Engineer: What is the target, and where on it does the binder sit?

Analyst: It is ribose 5-phosphate isomerase B, a bacterial enzyme that interconverts ribose 5-phosphate and ribulose 5-phosphate. The modelled site is mostly one helical stretch, with greasy Phe46, Phe48, Leu49, Ala52 and Ala53 beside acidic Glu56. Strand residues Val31 and Asp32 and loop residues Phe33, His36, Gln58 and Leu79 complete it.

Engineer: The binder is a nanobody, numbered sequentially along its chain. These are the starting sequences.
Target: MKIALGSDHGGFALKEHLRDFIRKEFGYDVVDFGTHSTEAVDYPDFAFLVAAAVAEGQCQLGIMIDGAGLGSSMVANKLPGIRAAVCNDLFAARNSRAHNQANVLTLGARIIGDMLAEEIVRVFLSTPFETRHQKRIDKILRLEQEIYGFGRA
Starting binder: QVQLVESGGGPVEAGGSLRLSCAASGRTLLRTAIAWFRQAPGKEREFLSVLVVYTGLTSIADSVKGRFTMSRDPAKITVYLQMNGLKPEDTAVYYCAAFILQGDLSSVKPDQLKDWGQGTQVTVSS

Co-folded model of the target and the binder:
Amino acid sequence: MKIALGSDHGGFALKEHLRDFIRKEFGYDVVDFGTHSTEAVDYPDFAFLVAAAVAEGQCQLGIMIDGAGLGSSMVANKLPGIRAAVCNDLFAARNSRAHNQANVLTLGARIIGDMLAEEIVRVFLSTPFETRHQKRIDKILRLEQEIYGFGRA
Amino acid sequence: QVQLVESGGGPVEAGGSLRLSCAASGRTLLRTAIAWFRQAPGKEREFLSVLVVYTGLTSIADSVKGRFTMSRDPAKITVYLQMNGLKPEDTAVYYCAAFILQGDLSSVKPDQLKDWGQGTQVTVSS
Repeated sequence: MKIALGSDHGGFALKEHLRDFIRKEFGYDVVDFGTHSTEAVDYPDFAFLVAAAVAEGQCQLGIMIDGAGLGSSMVANKLPGIRAAVCNDLFAARNSRAHNQANVLTLGARIIGDMLAEEIVRVFLSTPFETRHQKRIDKILRLEQEIYGFGRA
Repeated sequence: QVQLVESGGGPVEAGGSLRLSCAASGRTLLRTAIAWFRQAPGKEREFLSVLVVYTGLTSIADSVKGRFTMSRDPAKITVYLQMNGLKPEDTAVYYCAAFILQGDLSSVKPDQLKDWGQGTQVTVSS
């Protein structure tokens, strides 16, 4: 399984920690899109790359870290086929997978520490989707198709 | 598949400037990136810069940082390489290449790229 990973400068340290954690704990291939230092960058650039890697099929799931996770989730959700969820706690992480079939996780490095982030990522990567919720996912997909197809026509 | 046409090369005196253009046509994907490389006679292709087409995010090689900058015209899928303070050692054929970004911007290698332009010669006289 390939995991897309990214952050802005505020999320850099947590991203480096989580990259190593995912590789060690799951043995997954992690594609790290940056950033690669604490030098200031713009989170939309990296959230876009993470989400695009998922949308275009290189990676199955994505993880993006910024200050609160909110802006990165907004960016990721602009891309067709992406269901990004801000998960700064374990209930959100489980629900995002089990009920919402989220494919991009966003995290807030100013909100959570590295130990909680590990547990959130563990839950996100290990929680299966419950197919009894497919009807609602289909509504999200249909709404997306209608809006983007209508607005592009 | 993207077709690329470089232009803007030519002779220039040391200390001068040139702006190279790479005009792209064809279908692009979300992660489409365009990179500039150069090749001096008898040397391997050298990475200079890369730009993510949709966002304008760039990376510039340390060897030309401060002298070269990259920009885009999103309306035409055209990217530019502005080269200032040119030196005789900048003499080379300059190539653009298109690809789908598979990781960070600093890992672009010429062996992995398929869609190249024909190249444009830059010759810097002393």
How does that binder hold on?

Analyst: In CDR1, Leu30 lies against Phe48, Ala52, Glu56 and Leu79, while Arg31 forms a salt bridge with Glu56 and a hydrogen bond to Gln58. Both also bond to Glu56 through their backbones. In CDR2, Val52 touches Leu49, Tyr54 and Thr55 touch Phe48, and Leu57 covers Asp45 and Phe46. In CDR3, Leu101 meets Leu49, Gln102 bonds to Gln58, and Asp104 rests on His36. All of this, like every outcome below, is computed; nothing here has been measured in a laboratory.

Engineer: The starting binder is the reference, then. The first candidate carries L29M and R31I in CDR1 and D104N in CDR3. How does it fare?

Analyst: Predicted binding is greatly reduced, so the reference stays. The model no longer places the binder with confidence, so the new contacts can't be read. At risk are Arg31's salt bridge and Asp104's contact with His36; Leu29 only grazed Glu56. Uncharged Ile31 cannot pair with Glu56, which probably contributes, though the three swaps are not separated.

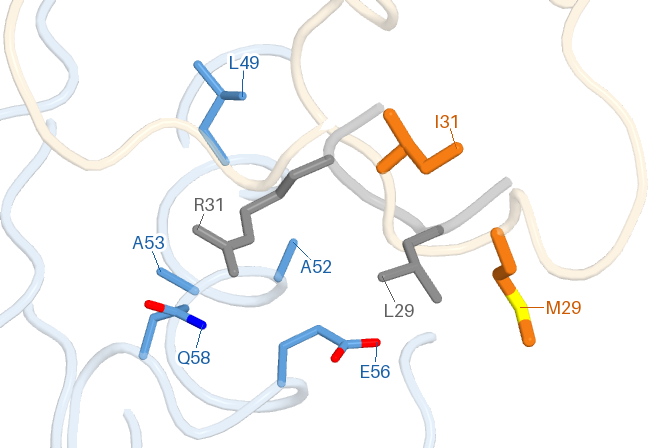
Close-up of R31I and L29M, with old side chains gray, new ones orange, and target residues Leu49, Ala52, Ala53, Glu56 and Gln58 blue. Here and below, any dashes link polar atoms that lie close in one sampled model; only those that persist from model to model count as bonds in the text.

Engineer: Next, on the same reference: R31D, L57N in CDR2, and L101I and D104W in CDR3.

Analyst: This candidate is far inferior by the score, and the reference is kept. Again there is no trustworthy placement. The original residues touched Glu56 and Gln58 (Arg31), Asp45 and Phe46 (Leu57), Leu49 (Leu101) and His36 (Asp104). Asp31 would bring a negative charge to a site holding Glu56, a likely source of repulsion, but four swaps share the result.

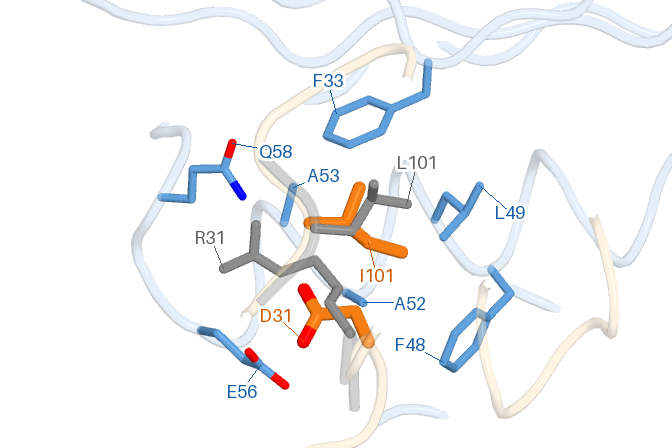
Close-up of R31D and L101I with target residues Phe33, Phe48, Leu49, Ala52, Ala53, Glu56 and Gln58.

Engineer: What about two neighbors in CDR1, L30Y and R31E?

Analyst: Much less likely to bind, by the model; nothing carries forward. The pose is lost here too, and with it any reading of how Tyr30 or Glu31 would sit. Leu30 had covered Phe48, Ala52 and Leu79, and Arg31 had held Glu56. Glu31 reverses the charge that paired with Glu56, so repulsion is a reasonable inference, with Tyr30's share unknown.

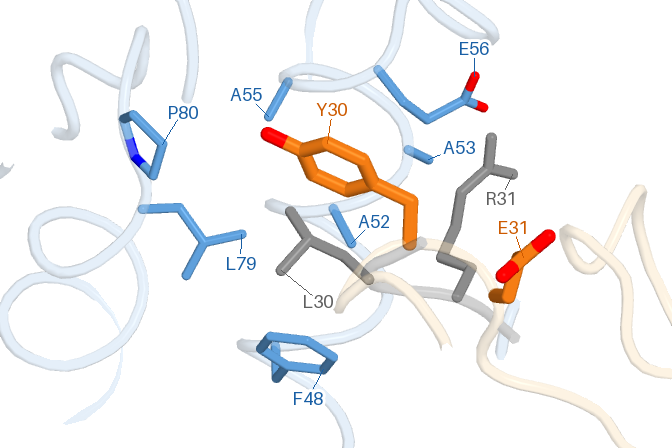
Close-up of L30Y and R31E with target residues Phe48, Ala52, Ala53, Ala55, Glu56, Leu79 and Pro80.

Engineer: And a pair in CDR2, V52A and L57I?

Analyst: A large predicted loss, and the reference remains. This time the pose is readable. Ala52 has no steady contact where Val52 touched the target's Leu49, and Ile57 keeps Asp45 but loses Phe46. Leu101 also comes away from Leu49, while Thr55 picks up Asp45. The smaller alanine probably covers less greasy surface, though the pair cannot be split.

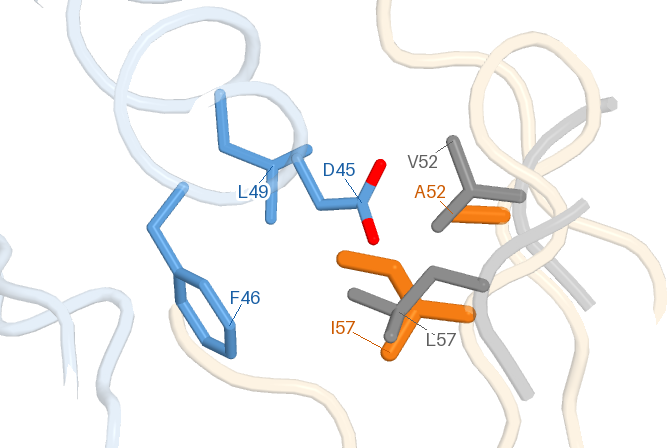
Close-up of L57I and V52A with target residues Asp45, Phe46 and Leu49.

Engineer: Now T28I, L29R and R31A in CDR1, with Y54R in CDR2.

Analyst: Predicted binding falls heavily, and the reference is unchanged. The binder has no reliable placement. Thr28 had no steady contact and Leu29 only a faint one, whereas Arg31 held Glu56 and Gln58 and Tyr54 lay on Phe48. Ala31 has neither the charge nor the length of arginine, a plausible weakness, but this candidate doesn't isolate it.

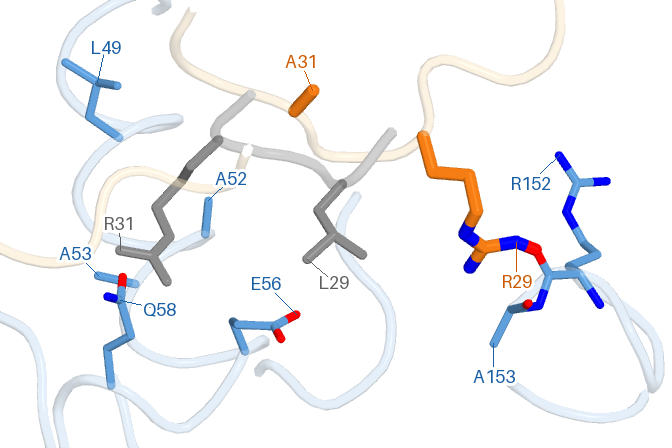
Close-up of R31A and L29R with target residues Leu49, Ala52, Ala53, Glu56, Gln58, Arg152 and Ala153.

Engineer: Then T28I in CDR1 with F99A and S106N in CDR3, still on the starting binder.

Analyst: This candidate is superior by the score and becomes the reference, carrying all three swaps. Positions 28 and 99 have no steady target contact before or after. Ser106 had none either, and Asn106 merely grazes His36. Leu101 even loses Leu49. The contacts therefore don't explain the predicted gain.

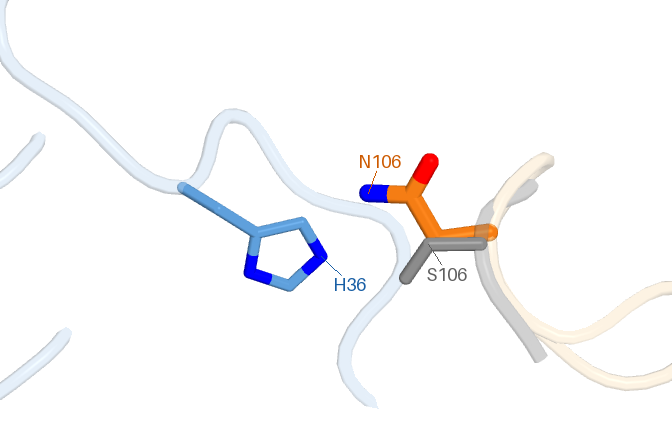
Close-up of S106N with target residue His36.

Engineer: On that new reference, try L30F, R31I and T55S.

Analyst: Predicted binding is reduced, so the three swaps are dropped. Phe30 keeps all of Leu30's contacts and adds Pro80, and Ser55 still touches Phe48. Ile31 keeps the backbone bond to Glu56 but loses the salt bridge and the hydrogen bond to Gln58, turning instead toward Phe33 and Leu49. Elsewhere, Leu29 gains Glu56, Leu57 loses Phe46 and Gln102 loses its backbone bond to Gln58. The missing charge at 31 is the likeliest cost.

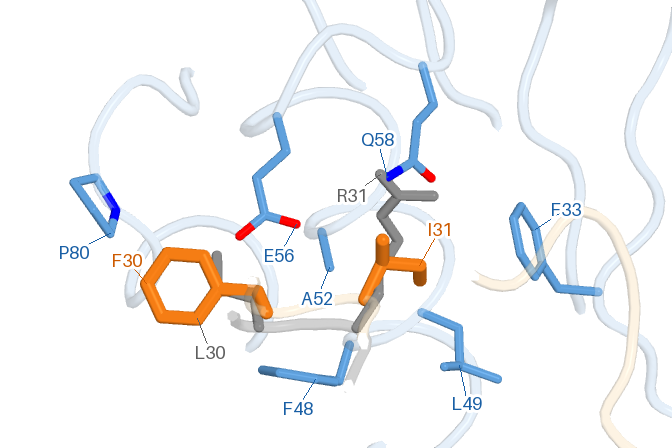
Close-up of L30F and R31I with target residues Phe33, Phe48, Leu49, Ala52, Glu56, Gln58 and Pro80.

Engineer: L30Y and R31F in CDR1, plus G103W in CDR3?

Analyst: The model makes this one far less likely to bind, and the reference holds. No confident arrangement survives. Leu30 and Arg31 had their usual contacts, and Gly103 only brushed Val31 and Phe33. Phe31 cannot form the salt bridge, and Trp103 puts great bulk where there was no side chain; either could hurt, and the candidate doesn't say which.

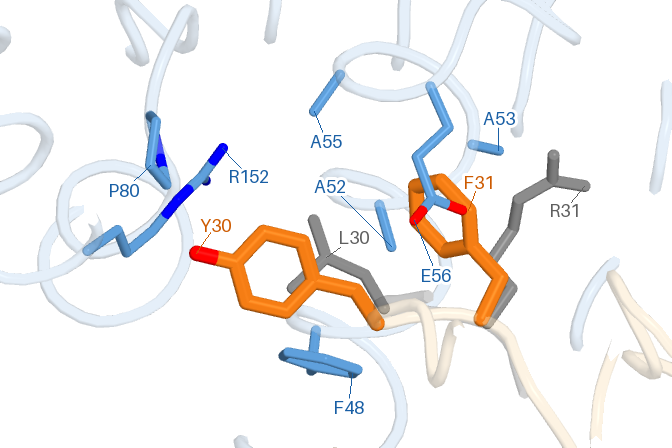
Close-up of R31F and L30Y, the variant laid onto the earlier design's pose, with target residues Phe48, Ala52, Ala53, Ala55, Glu56, Pro80 and Arg152.

Engineer: What do L29H and L30T do, with Arg31 left alone?

Analyst: They bring a steep predicted loss; the reference is retained. His29 now rests on Glu56, but Thr30 keeps only a hydrogen bond to Glu56, giving up Phe48, Ala52, Leu79 and the backbone bond. Arg31 loses its own backbone bond, Val52 loses Leu49 and Asp104 loses Phe33, though Leu101 regains Leu49. Threonine is smaller and more polar than leucine, so it probably serves this greasy patch poorly.

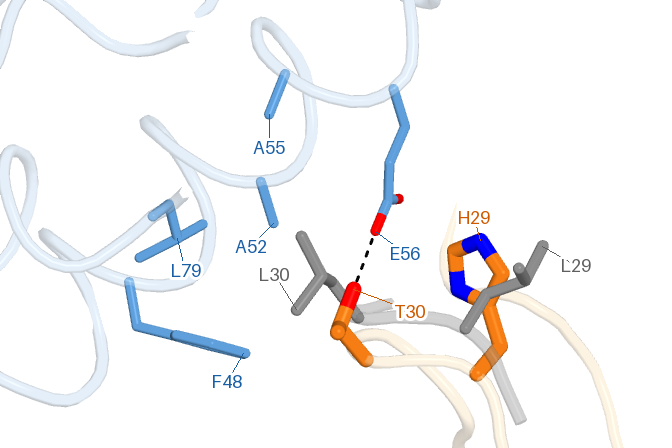
Close-up of L30T and L29H with target residues Phe48, Ala52, Ala55, Glu56 and Leu79.

Engineer: L30R, R31L and T55S, then?

Analyst: Inferior by the score, and not carried forward. Arg30 keeps every contact Leu30 had, and Ser55 stays on Phe48. Leu31 retains the backbone bond to Glu56 and touches Leu49, Ala52 and Ala53, but the salt bridge and both contacts with Gln58 go. Leu101's backbone takes over the bond to Gln58 from Gln102. An arginine at 30 apparently doesn't make up for losing the one at 31.

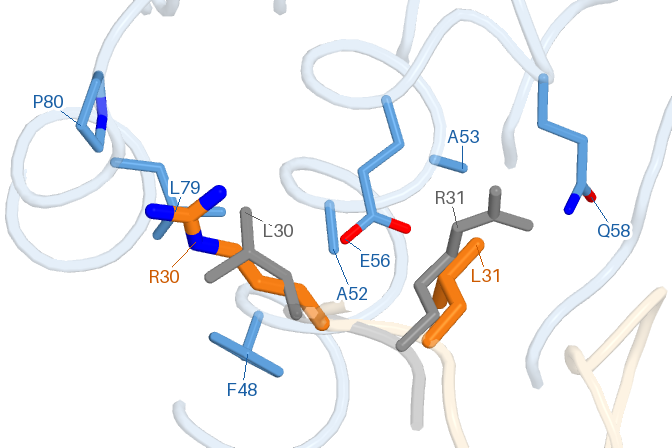
Close-up of R31L and L30R with target residues Phe48, Ala52, Ala53, Glu56, Gln58, Leu79 and Pro80.

Engineer: A greasier set: L29F, L30F, Y54F and T55L.

Analyst: Predicted binding is essentially unchanged, so the reference stays put. Phe29 gains Glu56, Phe30 trades Ala52 for Pro80, Phe54 stays on Phe48, and Leu55 adds Asp45 and Leu49 to Phe48. Against that, Arg31 packs less on Glu56, Val52 loses Leu49 and Leu57 loses Phe46. The gains and losses may simply offset each other.

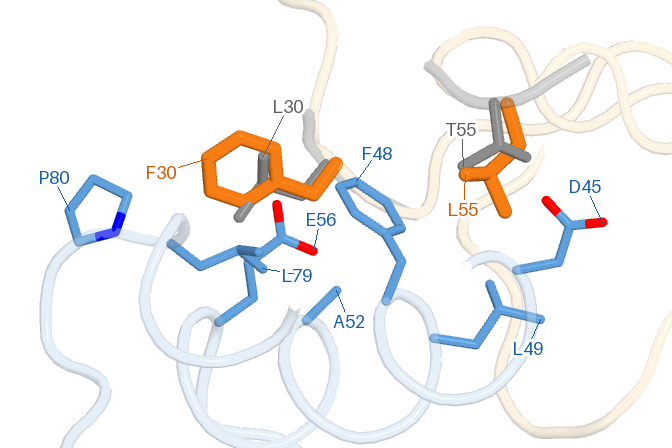
Close-up of L30F and T55L with target residues Asp45, Phe48, Leu49, Ala52, Glu56, Leu79 and Pro80.

Engineer: Next, L29R in CDR1, Y54K in CDR2, and P110E and L113F in CDR3.

Analyst: A predicted gain: all four swaps enter the reference. Arg29 only grazes Glu56, as Leu29 did, and Lys54 still lies on Phe48. Positions 110 and 113 touch nothing steadily, before or after. Leu101 regains Leu49, but Arg31 loses its backbone bond to Glu56 and Asp104 loses Phe33. These mixed changes don't account for the result.

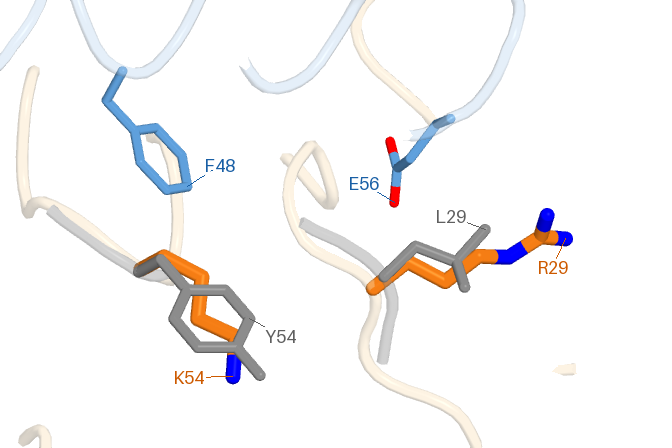
Close-up of Y54K and L29R with target residues Phe48 and Glu56.

Engineer: From there, A33V in CDR1 and K54W in CDR2?

Analyst: Predicted binding is improved again, and both swaps are kept. Trp54 holds the same partner as Lys54, Phe48, while position 33 has no steady contact either way. Arg31 recovers its backbone bond to Glu56 and Leu101 gains Phe33, although Leu30 loses Ala52 and Arg31 loses Ala53. Trp54's broad aromatic side chain plausibly suits Phe48, but Val33 could share the credit.

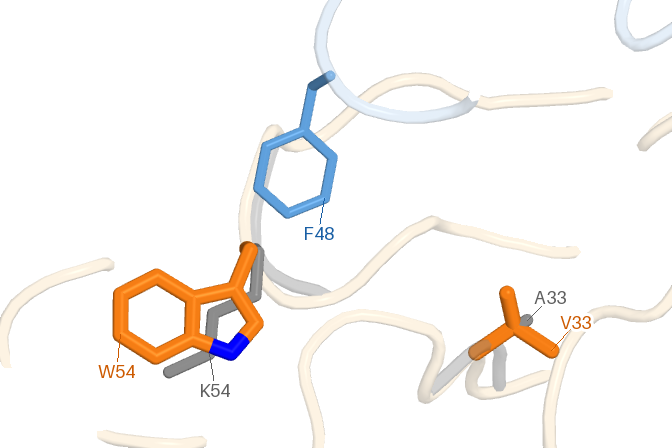
Close-up of K54W and A33V with target residue Phe48.

Engineer: With that as the reference, what do R29G and R31G do?

Analyst: The candidate is less likely to bind, by the model, and the reference stands. Arg29 and Arg31 both form salt bridges with Glu56 in this reference. Gly29 only skims Glu56 and Gly31 only skims Ala52, so the bonds from Arg31 to Glu56 and Gln58 vanish too. Leu30 swaps Leu79 for Ala52, Leu101's backbone replaces Gln102's in bonding to Gln58, and Asp104 exchanges its hydrogen bond to His36 for a backbone one with Asp32. Losing two positive charges near Glu56 is the probable cause.

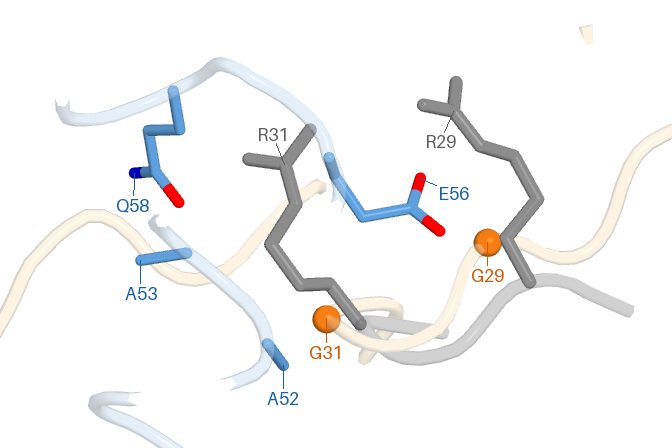
Close-up of R31G and R29G with target residues Ala52, Ala53, Glu56 and Gln58.

Engineer: Last, L30N in CDR1 with G103L and D104N in CDR3.

Analyst: Predicted binding drops sharply, leaving the reference as it was. The placement is no longer dependable. Leu30 had covered Phe48 and Leu79, Gly103 barely met Val31 and Phe33, and Asp104 had bonded to His36. Polar Asn30 is probably a poor match for the greasy patch, but the CDR3 swaps may matter as much.

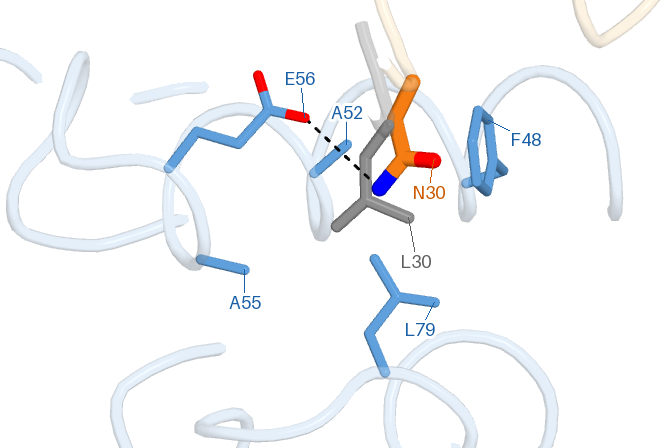
Close-up of L30N with target residues Phe48, Ala52, Ala55, Glu56 and Leu79.

Engineer: Which design finishes on top?

Analyst: The one that brought in A33V and K54W. It also carries T28I, L29R, F99A, S106N, P110E and L113F, and is predicted to bind far better than the starting binder, with a confident modelled interface.
Final binder: QVQLVESGGGPVEAGGSLRLSCAASGRIRLRTVIAWFRQAPGKEREFLSVLVVWTGLTSIADSVKGRFTMSRDPAKITVYLQMNGLKPEDTAVYYCAAAILQGDLNSVKEDQFKDWGQGTQVTVSS

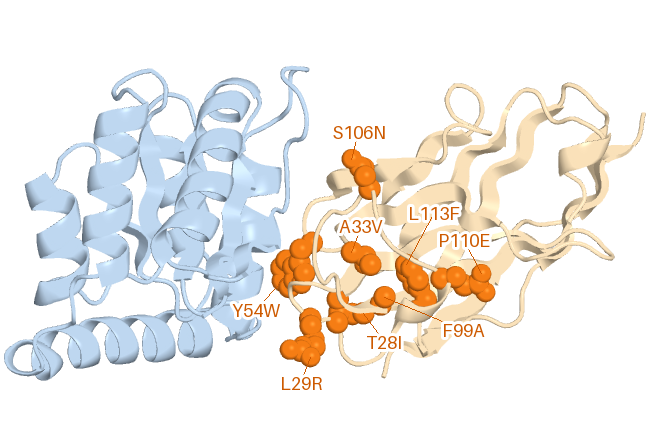
The whole final complex, target pale blue and binder pale orange, with side chains that differ from the start as orange spheres.

Engineer: So what does this target want from a binder?

Analyst: The predictions favor a positive charge facing Glu56, above all Arg31. Every candidate that replaced it, whether with a greasy, acidic or tiny residue, failed to improve, though never as a lone swap. Arg29 can add a second salt bridge, but it also appeared in a failing set that lacked Arg31.

Position 30 favors a greasy side chain against Phe48 and Leu79. Leucine serves best so far; phenylalanine at most broke even, and sets with tyrosine, threonine or asparagine fell far behind. At 54, a broad aromatic such as tryptophan fits Phe48, with lysine also workable.

Val52 and Leu57 look worth keeping for Leu49 and Asp45, as does Leu101 for Leu49 and Phe33. Asp104 suits His36, and Gly103 is best left small, since leucine and tryptophan there came only with large losses. Those lessons rest on combined swaps, so they are cautions. The gains that came with swaps away from the interface remain unexplained by contacts.